User: The target is a DUF4144 domain-containing protein from Shewanella, possibly one domain of it: MDNVHWPAIVQLHLHDELIYINTPQAWQDFLITDAIHLVTEDLLIDSSGQSYSFCQQANQHSLTPSGKLTVSQFIPVVQQFAQLQGHCCSSKLMFTSFEQGFAIIDQLD
The starting binder is a nanobody: EVQLVESGGGLVQAGESLRLSCAASGSNVSRRKVGWYRQPPGKQREGVAAIFITGSTTYAESVKGRFAISKANAKNTVYLQMNSLRPEDTAVYYCKVFGVKDFYWGQGTQVTVSS
Where do they meet?

Model: CDR2 lies against target H15, E17 and H37, while CDR3 covers target I19, Y20, F30, F81 and L108 and reaches the acidic D34 and D106. CDR1 touches target Q85, and the framework meets target I32, T33 and D34. Numbering is sequential along each chain. All structures and binding effects here are computed, not measured. Each step edits the reference, the best binder so far.

User: Binder S56 hydrogen-bonds to target H15. What does S56->R do?

Model: It is predicted to be tolerated, with no clear gain, so the reference stays. Arginine rests against target H15 instead, apparently an even trade.

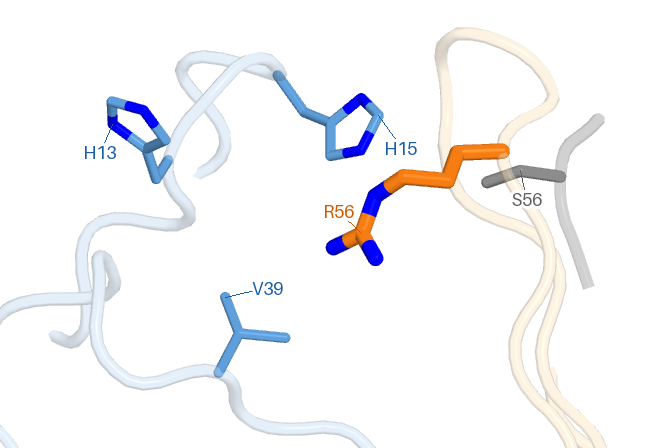
S56->R near target H13, H15 and V39, with the old side chain gray, the new one orange and target residues blue. Dashes in these pictures mark polar contacts in a single prediction; the text goes by what most predictions agree on, which may be fewer bonds.

User: And T58->S, where the threonine hydrogen-bonds to target H37?

Model: This is expected to enhance affinity and becomes the reference. Serine keeps the bond and also packs against target H37, perhaps because losing the methyl allows a closer fit. Backbone atoms of binder G47 and target T33 pair up, and binder R31 bonds to the backbone of target Q85.

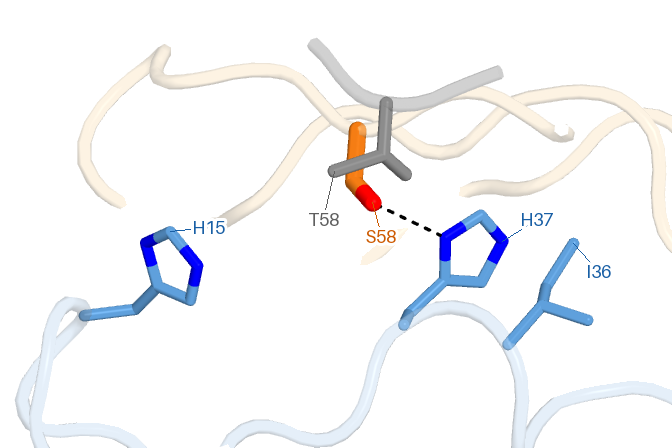
T58->S with target H15, I36 and H37.

User: Binder T54 leans on target H15. How about T54->I?

Model: Predicted affinity hardly moves, and T54 stays. Isoleucine extends to target D16, but a hydrocarbon probably offers that carboxylate little. Binder R31 swaps its bond to target Q85 for contact with G86.

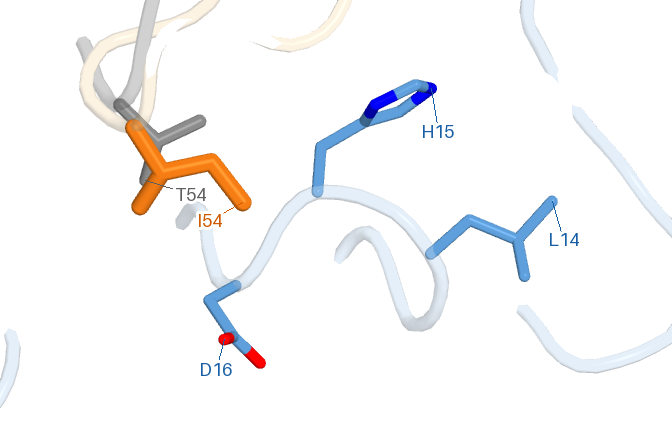
T54->I with target L14, H15 and D16.

User: What if that threonine beside target H15 changes by T54->R?

Model: The edit is predicted to be advantageous and is carried forward. Arginine forms a salt bridge with target D16 and packs against it and L84. Charge pairing likely supplies what isoleucine cannot, outweighing lost hydrogen bonds from binder R31 and V100.

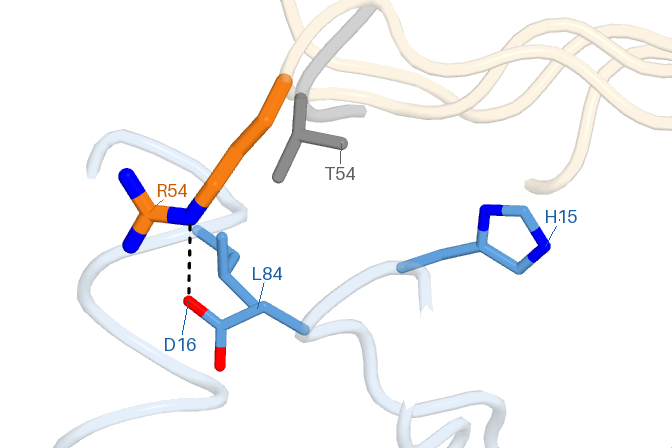
T54->R with target H15, D16 and L84.

User: Next is I53->M/Y59->H. Binder I53 touches target E17 and L84, its backbone bonding to E17, while Y59 grazes target H37.

Model: The pair is expected to reduce affinity and is dropped. Both new residues make the same contacts as before, leaving the loss unexplained.

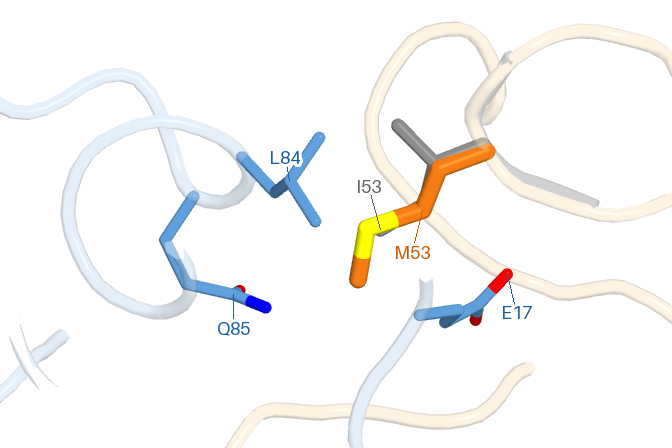
I53->M with target E17, L84 and Q85.

User: What about R32->H/F52->N/V100->R? Binder R32 bonds to target Q85 and pairs with D109. F52 covers target L12, H15, E17 and H37, and V100 sits among target F81, Q85, L108 and D109.

Model: This is predicted to be severely damaging, and the reference stands. No reliable bound arrangement emerges. Removing a positive charge, an aromatic ring and a compact nonpolar group together plausibly undermines several anchors, though no single edit can be blamed.

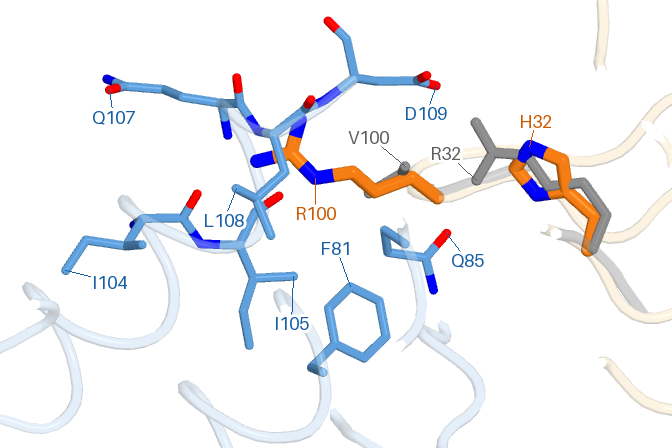
V100->R and R32->H laid onto the reference pose, near target F81, Q85, L108 and D109.

User: Binder F98 rests on target I19 and F30. How does F98->Y fare?

Model: It is expected to reduce affinity, so phenylalanine stays. Tyrosine keeps both contacts and hydrogen-bonds to target D34, but binder R32 loses its salt bridge to target D109. The new bond may not repay the cost of fitting a hydroxyl beside this nonpolar patch.

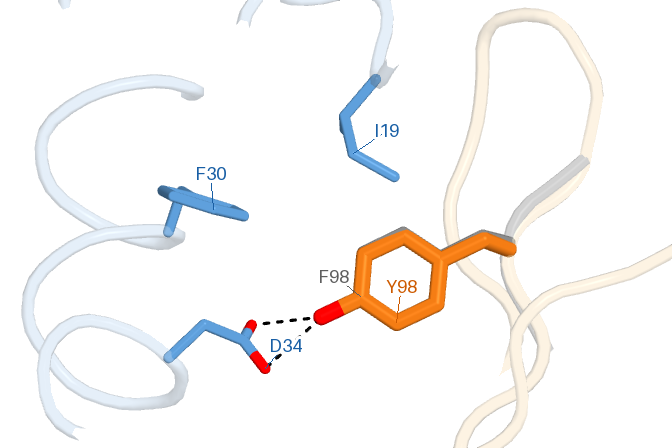
F98->Y with target I19, F30 and D34.

User: And K101->E? The lysine lies against target Y20 and D106, with a salt bridge and a hydrogen bond to D106.

Model: A sharp reduction in affinity is expected, and the edit is discarded. The complex no longer has a dependable predicted arrangement. Glutamate probably turns attraction to target D106 into repulsion.

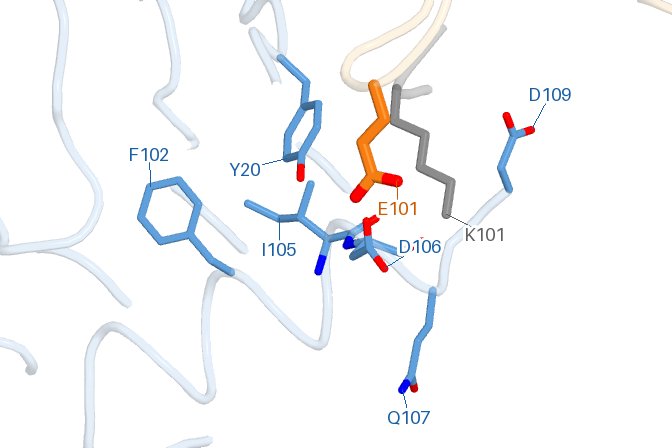
K101->E laid onto the reference pose, near target Y20, D106 and D109.

User: Binder S58 bonds to and packs against target H37. What happens with S58->G?

Model: That is predicted to be damaging, so serine remains. Glycine only brushes target H37. Binder K33 loses a salt bridge to target D34, and binder G47 its backbone bond to target T33. This spot seems to favor a small side chain that retains a hydroxyl.

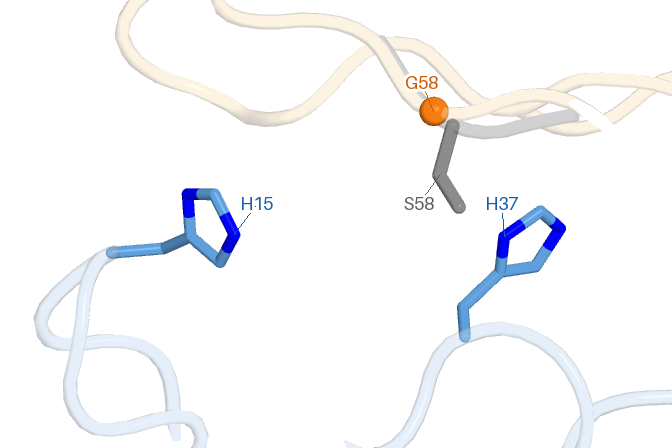
S58->G with target H15 and H37.

User: Binder Y59 is only faintly in contact with target H37. What of Y59->K?

Model: It is predicted to be tolerated but is not adopted. Lysine is just as peripheral, which probably explains the small effect, although the backbone bond from binder G47 to target T33 disappears.

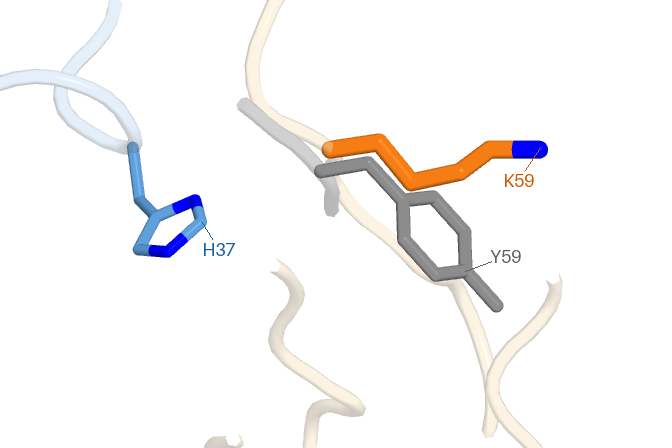
Y59->K with target H37.

User: Now G99->N/F103->H. Binder G99 has no consistent partner, and F103 rests on target I19.

Model: Together they are expected to enhance affinity, giving a new reference. Asparagine grazes target D109, and histidine lightly meets target I19, Y20 and I21. New backbone bonds link binder R31 to target Q85 and binder K101 to target N22. The loop may settle better, but neither edit can be credited alone.

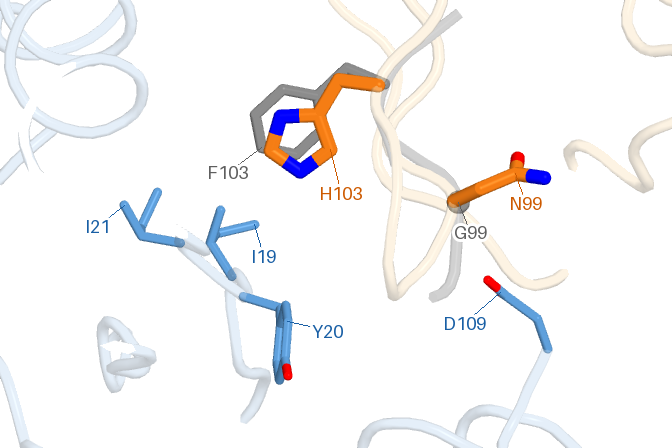
F103->H and G99->N with target I19, Y20, I21 and D109.

User: Does R32->K matter, given the arginine's hydrogen bond to target Q85 and salt bridge to D109?

Model: Expected affinity is essentially unchanged, and R32 stays. Lysine makes both interactions, suggesting that either long, positive side chain serves.

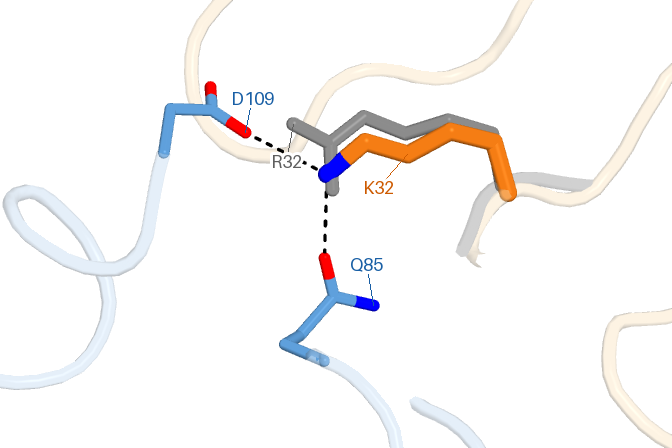
R32->K with target Q85 and D109.

User: How about A50->N/I53->V? Binder A50 touches target H37, and I53 still meets target E17 and L84.

Model: The combination is predicted to be damaging and is set aside. Asparagine adds a hydrogen bond to target H37, and valine keeps isoleucine's contacts, while binder K101 loses its bond to target N22. Burying a polar amide or shrinking residue 53 could be costly; the contacts do not settle it.

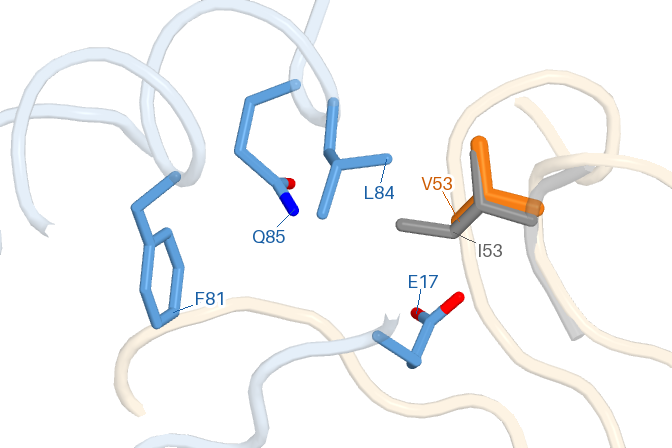
I53->V with target E17, F81, L84 and Q85.

User: Binder R31 lies along target Q85 and G86, its backbone bonding to Q85. And R31->K?

Model: Lysine is predicted to be tolerated, leaving the reference as it is. It keeps the Q85 interactions and gives up target G86, a contact that seems to matter little.

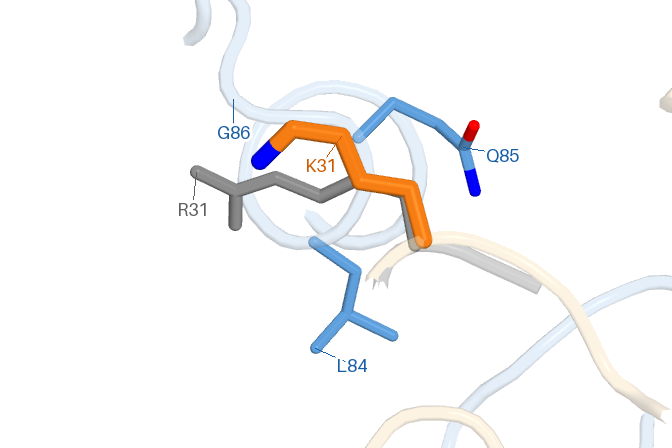
R31->K with target L84, Q85 and G86.

User: Consider I53->L/S58->E/K101->G. Binder I53 meets target E17 and L84, and S58 bonds to target H37. K101 pairs with target D106, its backbone bonding to N22 and D109.

Model: These are expected to reduce affinity greatly and are not kept. Leucine preserves the old contacts, and glutamate bonds to target H15 and H37, but glycine retains only the bond to target N22. Losing the D106 pairing would fit the result of K101->E, though the other edits may contribute.

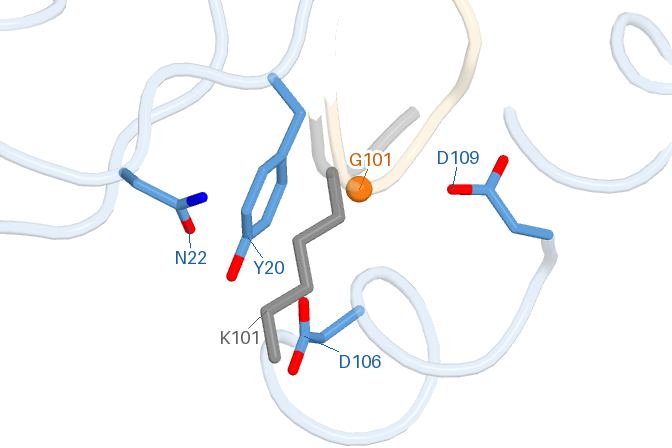
K101->G with target Y20, N22, D106 and D109.

User: What about K33->I/A50->L/Y59->K? Binder K33 now only skims target E17, I19, F30 and D34. A50 touches target H37, which Y59 grazes.

Model: The set is predicted to be advantageous and becomes the reference. Isoleucine packs against target I19, leucine against H37, and lysine stays peripheral. Binder R54 gains a backbone bond to target E17 and binder V100 reaches target Y20, while binder R31 and K101 lose bonds to target Q85 and N22. Replacing a loosely engaged charge beside a nonpolar patch may help, but that edit is not isolated.

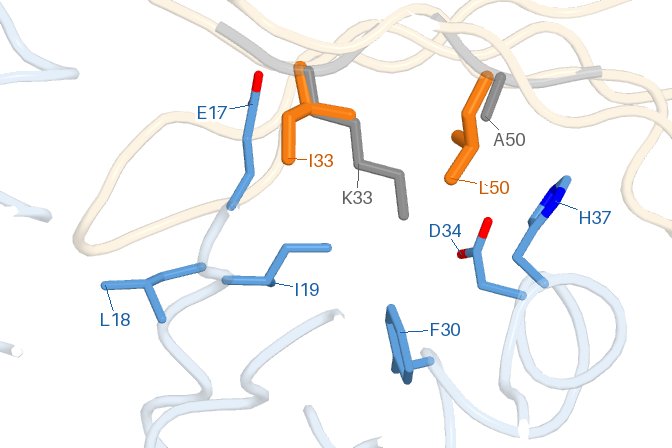
K33->I and A50->L with target E17, L18, I19, F30, D34 and H37.

User: And F98->E/V100->P? Binder F98 covers target I19 and F30. V100 nestles among target Y20, F81, Q85, I105, L108 and D109, its backbone bonding to D109.

Model: The pair is predicted to be highly damaging and is dropped. Glutamate abandons the nonpolar contacts and sits near the like charge of target D34. Proline touches only target Y20 and D109, without the backbone bond, and binder H103 loses a bond to target Y20. Repulsion and lost packing probably both contribute.

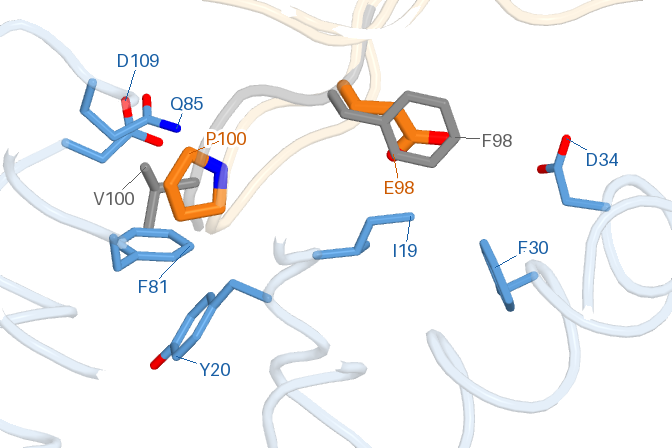
V100->P and F98->E with target I19, Y20, F30, D34, F81, Q85 and D109.

User: Binder L50 lies on target H37, and K101 on target D106 with a backbone bond to D109. What does L50->A/K101->R do?

Model: No real change in affinity is expected, so the reference holds. Alanine still touches target H37, and arginine keeps lysine's contacts while forming a salt bridge with target D106. Leucine's bulk may be dispensable, unless the edits offset each other.

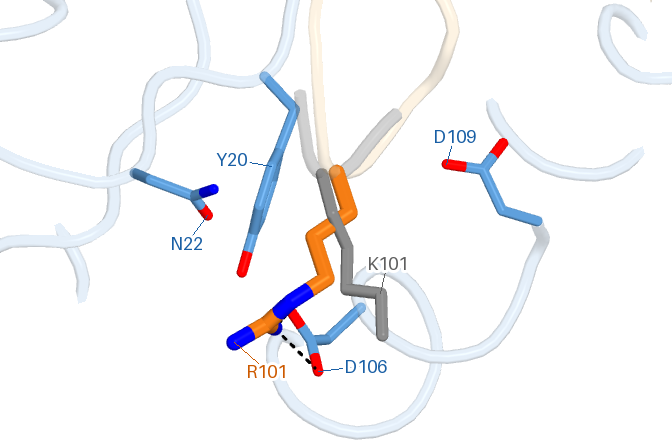
K101->R with target Y20, N22, D106 and D109.

User: What about I53->P, where isoleucine packs against target E17 and L84 and bonds to E17 through its backbone?

Model: Proline is expected to reduce affinity and is not adopted. It touches only target E17, without the bond, and binder R54 loses its salt bridge to target D16 and backbone bond to E17. Proline lacks an amide hydrogen and restricts the backbone, which likely disturbs this stretch.

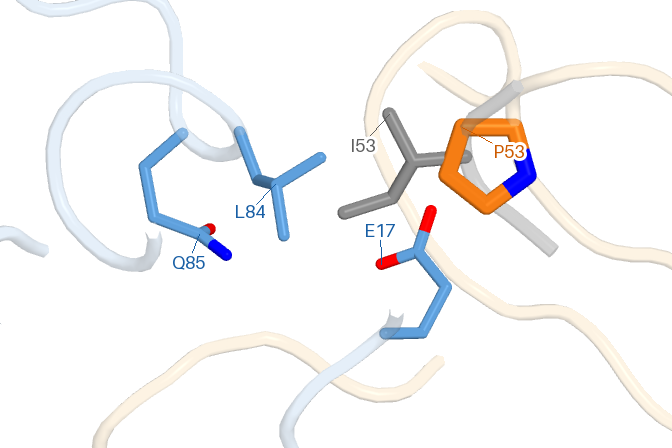
I53->P with target E17, L84 and Q85.

User: Which design comes out best overall?

Model: The one carrying K33->I/A50->L/T54->R/T58->S/Y59->K/G99->N/F103->H. It is expected to enhance affinity greatly over the start, and its interface is modelled with confidence: EVQLVESGGGLVQAGESLRLSCAASGSNVSRRIVGWYRQPPGKQREGVALIFIRGSTSKAESVKGRFAISKANAKNTVYLQMNSLRPEDTAVYYCKVFNVKDHYWGQGTQVTVSS

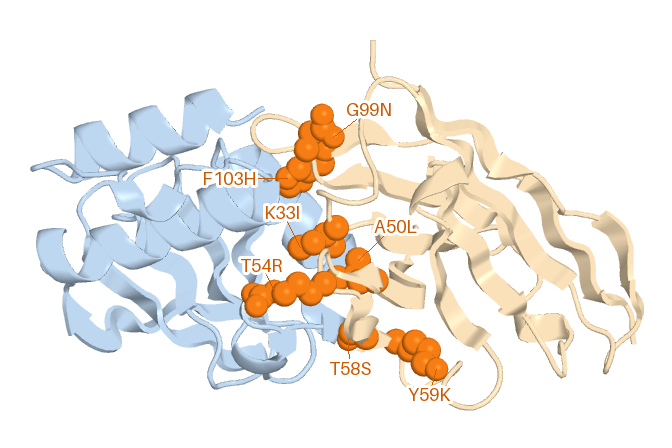
The final complex, with the target pale blue, the binder pale orange and side chains that differ from the start as orange spheres.

User: What does this target want from a binder?

Model: The predictions favor positive side chains facing its acidic residues: arginine at binder 54 for target D16 and E17, and lysine or arginine at binder 32 and 101 for target D109 and D106. They favor phenylalanine at binder 98 over target I19 and F30, and serine at binder 58 against target H37. Binder I33, I53 and V100 supply nonpolar packing, though their side chains are mostly judged from combined edits. Binder F52 covers target L12, H15 and E17, while binder Y37 and K96 hold target D34. Binder positions 31, 56 and 59 look more permissive.

The predictions disfavor negative charge at binder 101 and probably 98, tyrosine at 98, glycine at 58 and proline at 53. An added hydrogen bond does not by itself ensure better predicted affinity.